Designing a nanobody against a DUF177 domain-containing protein

The target is a DUF177 domain-containing protein from a Tissierellia bacterium, possibly a single domain of it, and the binder is a 112-residue nanobody (VHH).

Target sequence: MKKLISALQFQNSVEFDENYLLDLGGEGEDKAHIWGRLSREGQEYVLDYEGDALLSSTCDRCLEACQCSIHVDYCEQLDEETMEMGLEEIARQEFILQRPLQILCSQDCKGLCIHCGANLNKGACNCEAPVDPRLEKLLTLIKD

Starting design: EVQLVESGGGLVQAGGSLRLSCVASGIDFNLIYMAWYRQPPGNERDWVATIVDDRESYADSVKGRFTVSRDNAKNTLYLQMNSLEPEDTATYYCWDLQYDIWGQGTLVTVSS

Predicted complex (target, then binder):
Amino acid sequence: MKKLISALQFQNSVEFDENYLLDLGGEGEDKAHIWGRLSREGQEYVLDYEGDALLSSTCDRCLEACQCSIHVDYCEQLDEETMEMGLEEIARQEFILQRPLQILCSQDCKGLCIHCGANLNKGACNCEAPVDPRLEKLLTLIKD
Amino acid sequence: EVQLVESGGGLVQAGGSLRLSCVASGIDFNLIYMAWYRQPPGNERDWVATIVDDRESYADSVKGRFTVSRDNAKNTLYLQMNSLEPEDTATYYCWDLQYDIWGQGTLVTVSS
């Protein structure tokens, strides 16, 4: 942050391109890339950046290890407290806020068999739920 | 083991176009986060473009002139470079975030 602020003495905005290793609440630290600018508008500082990270985690449907991309788009007027946090911490907090509520290995994840727990993405299981004989007769009558 | 091999570099006149390729091998699939970097002679590597899933991002110096794309069926990352300028002269590197690996680079020289 200090290097960017010092550069603003010579120009109205300064661009940055930073790579970080961040704890995003996954399985360890994950690489993140942010790019953007810090601007002086009158007596105020405006931080405007985008970023991408690849979070290592566990699929919420099939429980396999997977990776989830997170994109951030941030534009805020900075106060003194936020400026003291620094660019890395600002980015970490924003990536955490944009973390999806459900992490999936793919949009087409089939998940686990509710009966045996088999991963349906790796093939069908042969489980068949027992049917109550009384319910089976009812289902036959309804389908007519 | 994952390996990245860039190709398509060469000598081109200013205003010309080149298309770079980066072929990934030694993996099964799902290169989610890939990027192009370049190293001008005597300088550090600079970020050029990134593709994450379907999202493309570009450094301001190449925006509008360069296009990154990916063919997952071929495990290949592309960089289409148009309206080349002498300042684009560099060794271009392909990078994968997941494996944190670089290719060996392909040289692009843009003459006046």

Every structure and outcome here comes from computation, and nothing has been measured in a laboratory. Numbering runs sequentially along each chain rather than by an antibody scheme. Residues belong to the binder unless marked as the target's.

The starting design lies across the target's beta strands. In CDR1, Ile32 and Tyr33 rest on target Leu54, with Tyr33 also covering target Asp52 and Ala53. In CDR2, Val52 meets target Asp52, Ser57 meets target Trp35, and Asp53 and Arg55 hydrogen-bond to target Ser69 and His71, respectively. In CDR3, Leu97, Gln98 and Asp100 reach the patch formed by target Lys31, Leu54 and Gln67. From the framework, Trp47 lies against target Asp17, His33 and Trp35, while Asp60 pairs with target Arg37 near the like-charged target Glu15.

Each design makes one replacement in the working design, meaning the best so far, and is compared with it.

1. Problem: Is the Leu97 to Met variant predicted to bind less well than the working design? Solution: No, comparable binding is predicted. In CDR3, leucine lies against target Lys31 and Leu54. Methionine keeps the lysine contact and adds a backbone hydrogen bond to it, but leaves target Leu54. The gain and loss seem to cancel, and Leu97 stays.

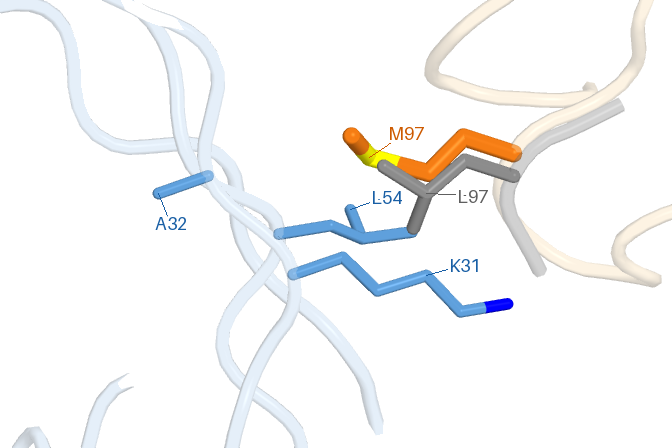
Leu97 to Met near target Lys31, Ala32 and Leu54, with the old side chain gray, the new one orange and target residues blue. The close-ups each come from a single predicted structure, whose polar contacts are dashed; some don't hold up in repeat predictions, and the text doesn't count them.

2. Problem: Is predicted binding impaired by Arg55 to Tyr? Solution: Yes, severely. This CDR2 arginine lies along target His71 and hydrogen-bonds to it, whereas the variant has no reliable placement on the target. A rigid, neutral ring probably cannot reproduce arginine's reach or charge. Arg55 stays.

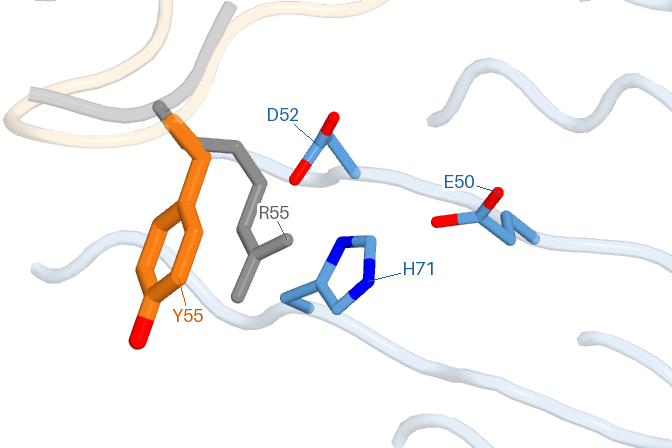
Arg55 to Tyr, overlaid on the earlier pose, with target Glu50, Asp52 and His71.

3. Problem: True or false: Ser57 to Tyr would cost the binder some of its predicted binding. Solution: True, much is lost. The small CDR2 serine sits against target Trp35, and with tyrosine the complex cannot be modelled with confidence. The ring may be too large for the space, so serine is kept.

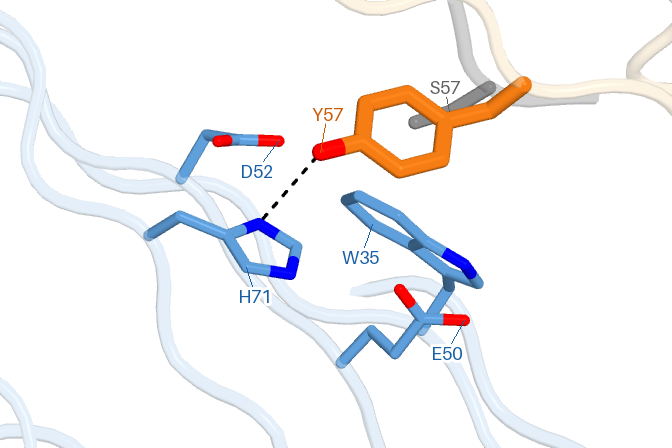
Ser57 to Tyr with target Trp35, Glu50, Asp52 and His71.

4. Problem: Is weaker binding expected from Thr50 to Pro? Solution: Yes, it is expected to be far weaker. Thr50 in CDR2 only grazes target His33, so lost contact hardly explains why the variant finds no convincing pose. Proline restricts the backbone and lacks an amide hydrogen, which may distort the support for the loop. Thr50 remains.

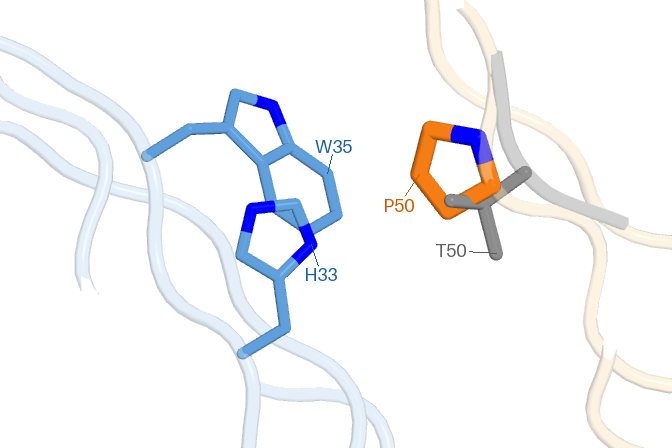
Thr50 to Pro, overlaid on the earlier pose, with target His33 and Trp35.

5. Problem: Is modelled binding impaired by Tyr33 to Asn? Solution: Yes, greatly. The CDR1 ring spreads over target Asp52, Ala53 and Leu54. A short, polar asparagine presumably cannot cover that stretch of strand, and no dependable complex emerges. Tyr33 is retained.

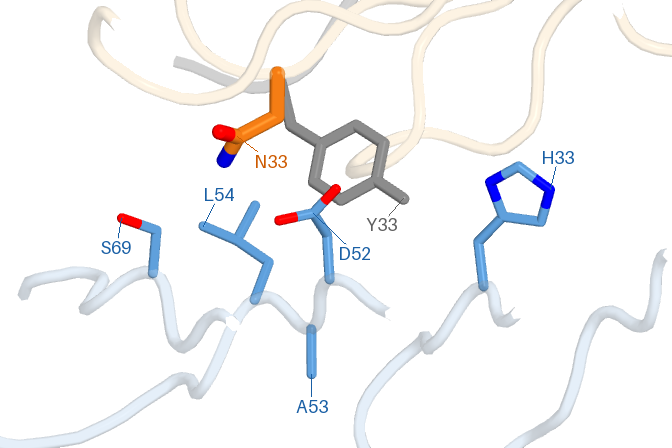
Tyr33 to Asn with target His33, Asp52, Ala53, Leu54 and Ser69.

6. Problem: True or false: Arg55 to Ala is expected to cost binding. Solution: True, and the loss is large. Alanine can supply neither the hydrogen bond nor the packing against target His71, and the binder's position becomes uncertain. Since both a large and a small substitute fare badly, arginine's own chemistry seems to matter, and it stays.

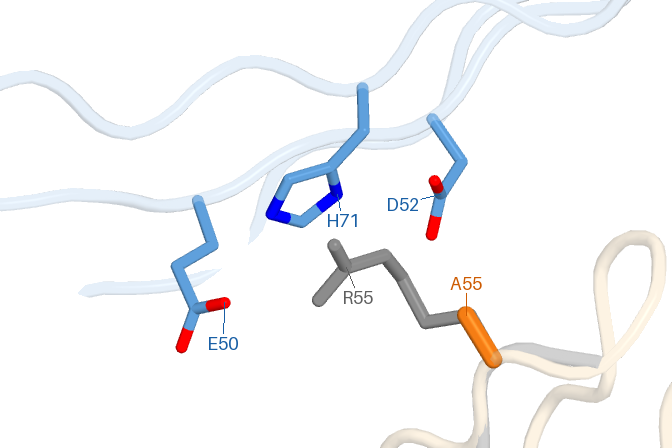
Arg55 to Ala, overlaid on the earlier pose, with target Glu50, Asp52 and His71.

7. Problem: Is the Trp95 to Arg variant expected to bind less well? Solution: No, it is expected to bind better. At this CDR3 position, tryptophan brushes target Lys31 and arginine merely brushes target Asn19, so the benefit is probably indirect. Tyr33 trades contact with target Ala53 for target Lys31 and hydrogen-bonds to the backbone of target Asp52, while Gln98 settles on target Leu54. Asp53 loses its bond to target Ser69, and Leu97 eases off target Lys31. Arg95 enters the working design.

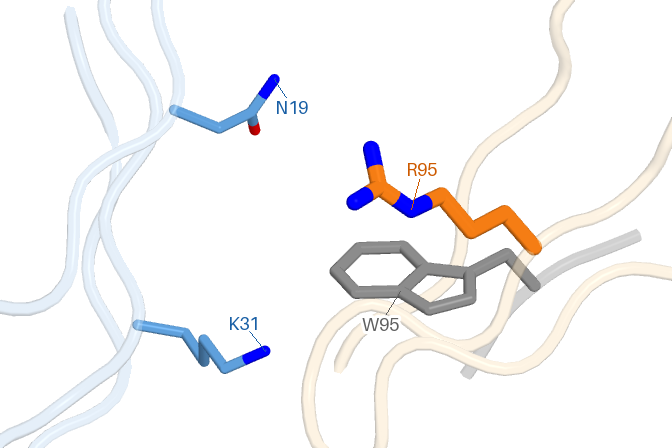
Trp95 to Arg with target Asn19 and Lys31.

8. Problem: Is predicted binding impaired by Asp100 to Leu? Solution: Yes, badly. Asp100 in CDR3, originally salt-bridged to target Lys31, now has only a glancing contact with it, yet leucine leaves no trustworthy pose. The contacts do not explain so large an effect, though the charge or the loop's shape may matter. Asp100 stays.

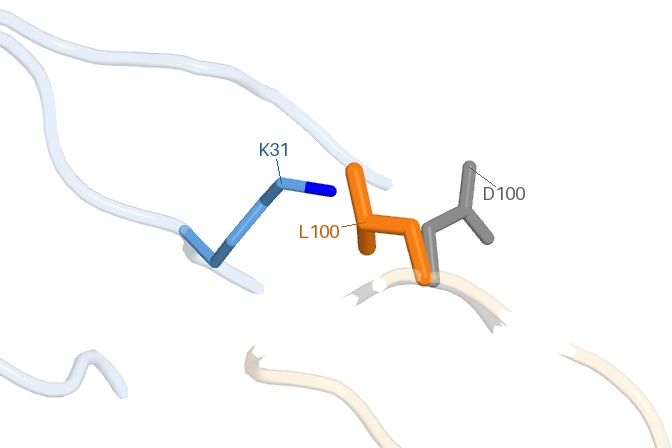
Asp100 to Leu, overlaid on the earlier pose, with target Lys31.

9. Problem: True or false: Asp53 to Ile would cost predicted binding. Solution: False, it gains a great deal. The CDR2 aspartate scarcely reaches target Ser69, whereas isoleucine nestles against target Leu54, Cys68 and Ser69. Ile32 also gains contact with target Gln67, and Val52 with target Leu54 and Ser69. A nonpolar side chain appears to suit this patch and let its neighbours close in. Ile53 is carried forward.

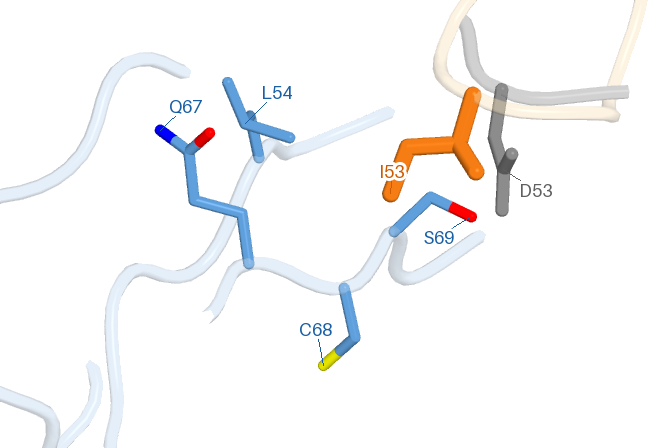
Asp53 to Ile with target Leu54, Gln67, Cys68 and Ser69.

10. Problem: Is weaker binding predicted for Ile53 to Gln? Solution: Yes, it is predicted to be much weaker. Glutamine still touches target Leu54 and Ser69, and hydrogen-bonds to target Ser69 and the backbone of target Gln67, but gives up target Cys68. Ile32 leaves target Gln67, Val52 leaves target Leu54, and Ser57 loses a bond to target Asp52. New polar links, including those from Tyr33 and Asp60, apparently cannot make up for snug nonpolar packing. Ile53 stays.

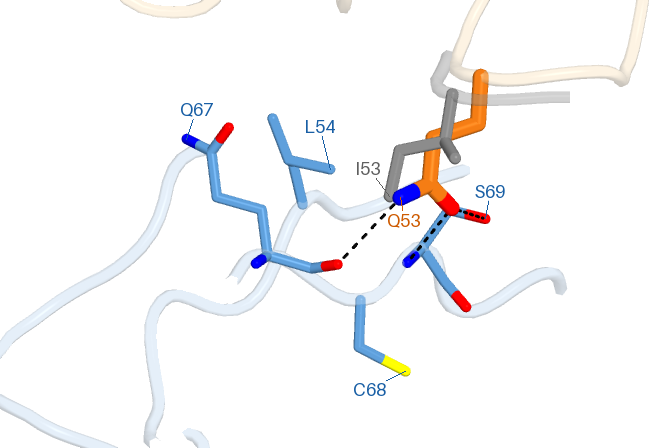
Ile53 to Gln with target Leu54, Gln67, Cys68 and Ser69.

11. Problem: Is modelled binding impaired by Arg55 to Ser? Solution: Yes, heavily. Arginine now forms a salt bridge with target Asp52 as well as holding target His71. Serine can hydrogen-bond but is short and uncharged, which probably explains why the variant cannot be placed reliably. Arg55 is kept.

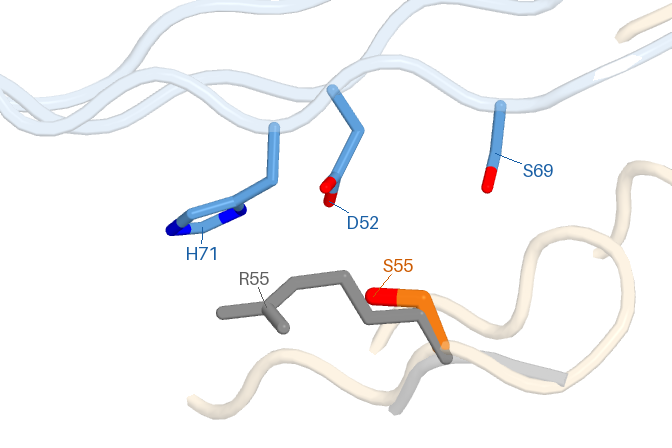
Arg55 to Ser, overlaid on the earlier pose, with target Asp52, Ser69 and His71.

12. Problem: True or false: Ser57 to Phe is expected to cost binding. Solution: True, a lot is lost. Serine touches target Trp35 and hydrogen-bonds to target Asp52. Phenylalanine contacts both, plus target His71, but cannot make that bond. Although Tyr33 gains contacts, Arg55 loses its bond to target His71, Val52 leaves target Leu54, and framework Lys63 loses a salt bridge with target Glu50. As with tyrosine, bulk seems to crowd the site, and Ser57 remains.

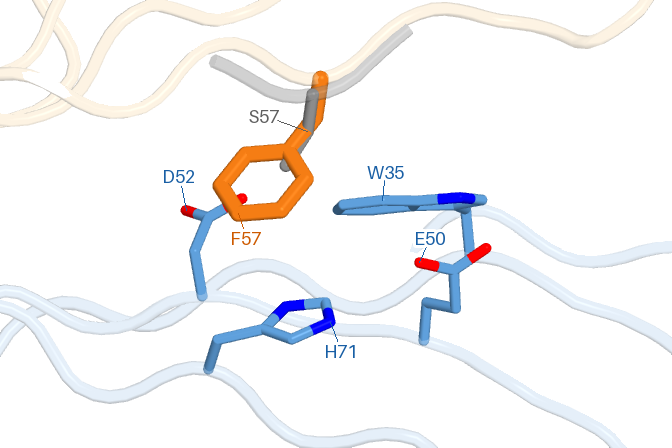
Ser57 to Phe with target Trp35, Glu50, Asp52 and His71.

13. Problem: Is the Ile32 to His variant predicted to bind less well? Solution: Yes, the predicted drop is large. The CDR1 isoleucine rests on target Leu54 and Gln67, and histidine yields no credible pose. Its flat, polar ring is probably a poor partner for the leucine, so Ile32 stays.

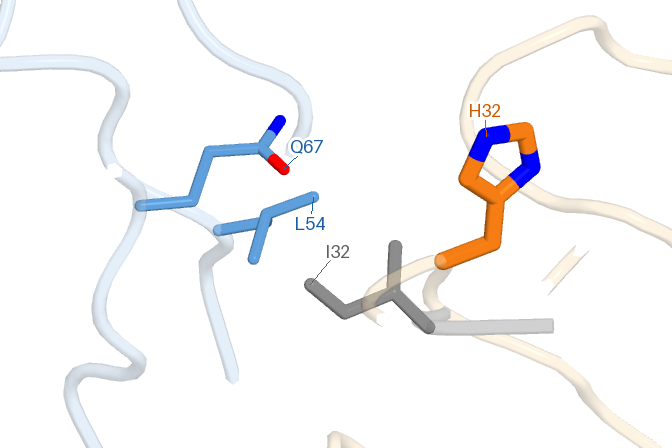
Ile32 to His, overlaid on the earlier pose, with target Leu54 and Gln67.

14. Problem: Is predicted binding impaired by Leu97 to Glu? Solution: No, it is preserved. Leucine now only skims target Asn19 and Lys31, while the glutamate variant makes a backbone hydrogen bond to that lysine. Asp60 and Asp100 regain salt bridges with target Arg37 and Lys31, but Tyr33 loses its bond to the backbone of target Asp52 and Gln98 leaves target Leu54. The exchange looks even, and the working design is unchanged.

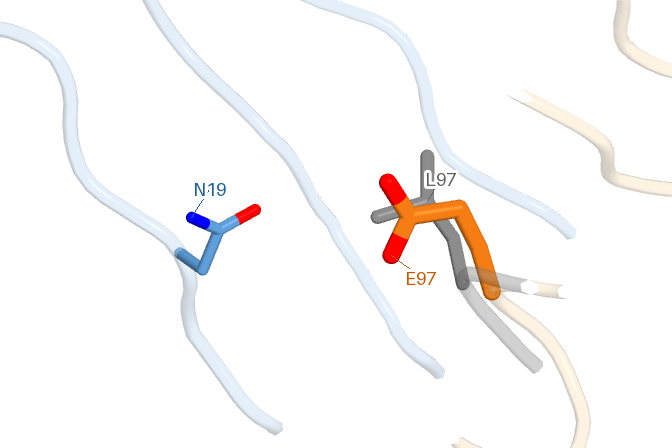
Leu97 to Glu with target Asn19.

15. Problem: True or false: Leu97 to Met, made in the present working design, would cost predicted binding. Solution: False, it is predicted to gain binding. Where leucine has only faint contact with target Asn19 and Lys31, the longer, flexible methionine lies against target His33. The same replacement was neutral in design 1, so Arg95, Ile53 or both may have repositioned the binder to allow this contact. Met97 is adopted.

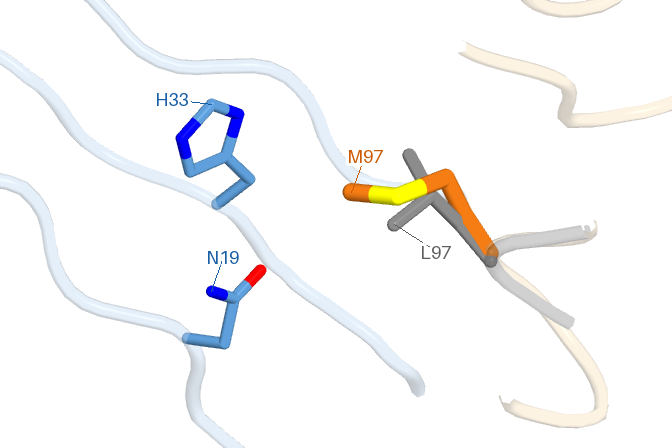
Leu97 to Met with target Asn19 and His33.

16. Problem: Is weaker binding expected from Ile32 to Val? Solution: No, similar binding is expected. The shorter valine gives up target Gln67 but still rests on target Leu54. Taken with the histidine result, this suggests that a branched, nonpolar contact with the leucine is what counts. With no gain, Ile32 stays.

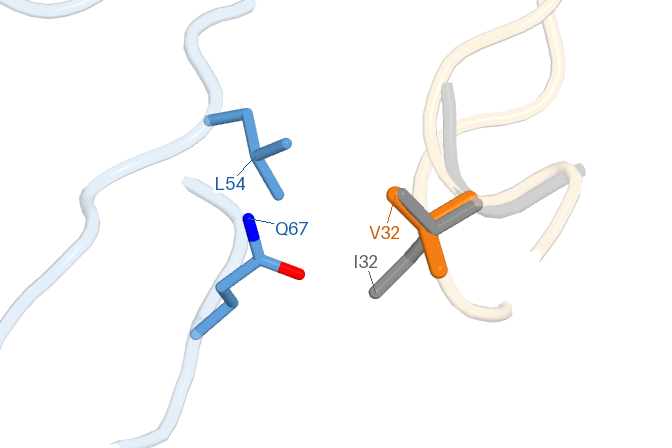
Ile32 to Val with target Leu54 and Gln67.

17. Problem: Is modelled binding impaired by Ser57 to Asp? Solution: No, it holds about level. Aspartate keeps contact with target Trp35, but loses serine's bond to target Asp52 and brings a like charge near that residue and target Glu50. Gln98 also loses a backbone bond to target Lys31. That these drawbacks are tolerated, while aromatic rings are not, suggests size matters more than charge here. Ser57 is retained.

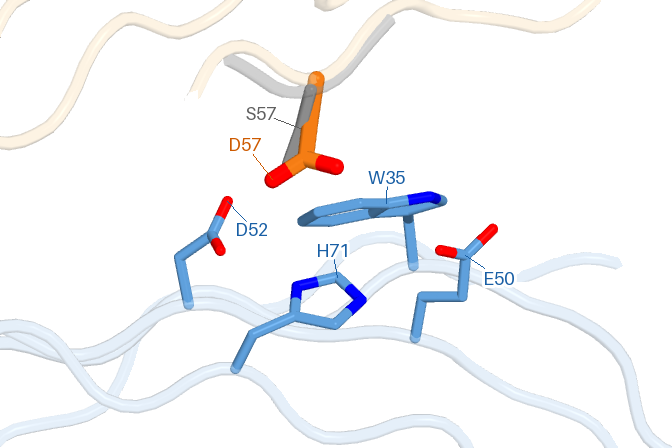
Ser57 to Asp with target Trp35, Glu50, Asp52 and His71.

18. Problem: True or false: Gln98 to Phe is expected to cost binding. Solution: True, the loss is large. This CDR3 glutamine lies on target Leu54 and makes a backbone hydrogen bond to target Lys31. With phenylalanine, no well-defined complex is found, perhaps because the rigid ring displaces the loop. Gln98 stays.

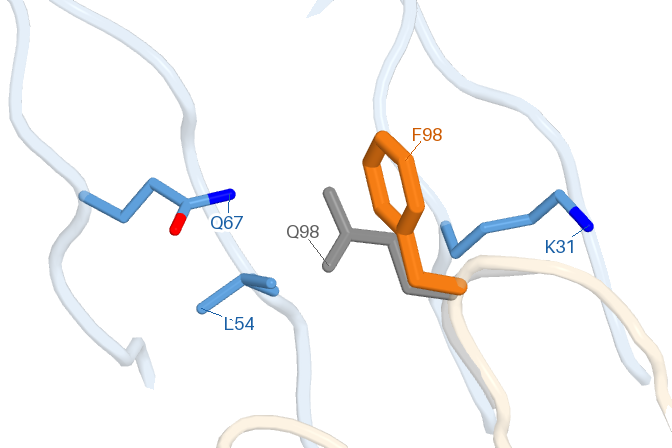
Gln98 to Phe, overlaid on the earlier pose, with target Lys31, Leu54 and Gln67.

The best design overall is design 15, which carries Asp53 to Ile, Trp95 to Arg and Leu97 to Met. Its interface is modelled with confidence, and it is predicted to bind far better than the starting design.

Final sequence: EVQLVESGGGLVQAGGSLRLSCVASGIDFNLIYMAWYRQPPGNERDWVATIVIDRESYADSVKGRFTVSRDNAKNTLYLQMNSLEPEDTATYYCRDMQYDIWGQGTLVTVSS

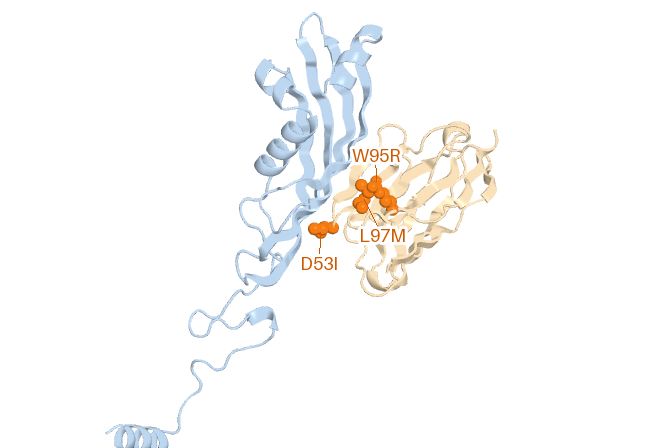
The whole final complex, with the target pale blue, the binder pale orange and side chains that differ from the start as orange spheres.

The predictions favor a binder that closely surrounds target Leu54, using Ile32, Tyr33, Val52, Ile53 and Gln98. They favor branched, nonpolar side chains at binder positions 32 and 53, and tyrosine's broad ring at 33. Beside this cluster, position 55 calls for arginine, which bridges target Asp52 and His71, and position 57 for a small residue against target Trp35. Trp47 covers target His33 and Trp35, and Lys63 pairs with target Glu50. Arginine at 95 seems to help indirectly, while the tolerant position 97 does best with methionine reaching target His33 once Arg95 and Ile53 are present.

The predictions argue against aromatic bulk at binder positions 57 and 98, histidine at 32, asparagine at 33, proline at 50, polar residues at 53, leucine at 100 and giving up Arg55. On this surface, extra contacts or hydrogen bonds are not favored when they come at the expense of the close fit around target Leu54.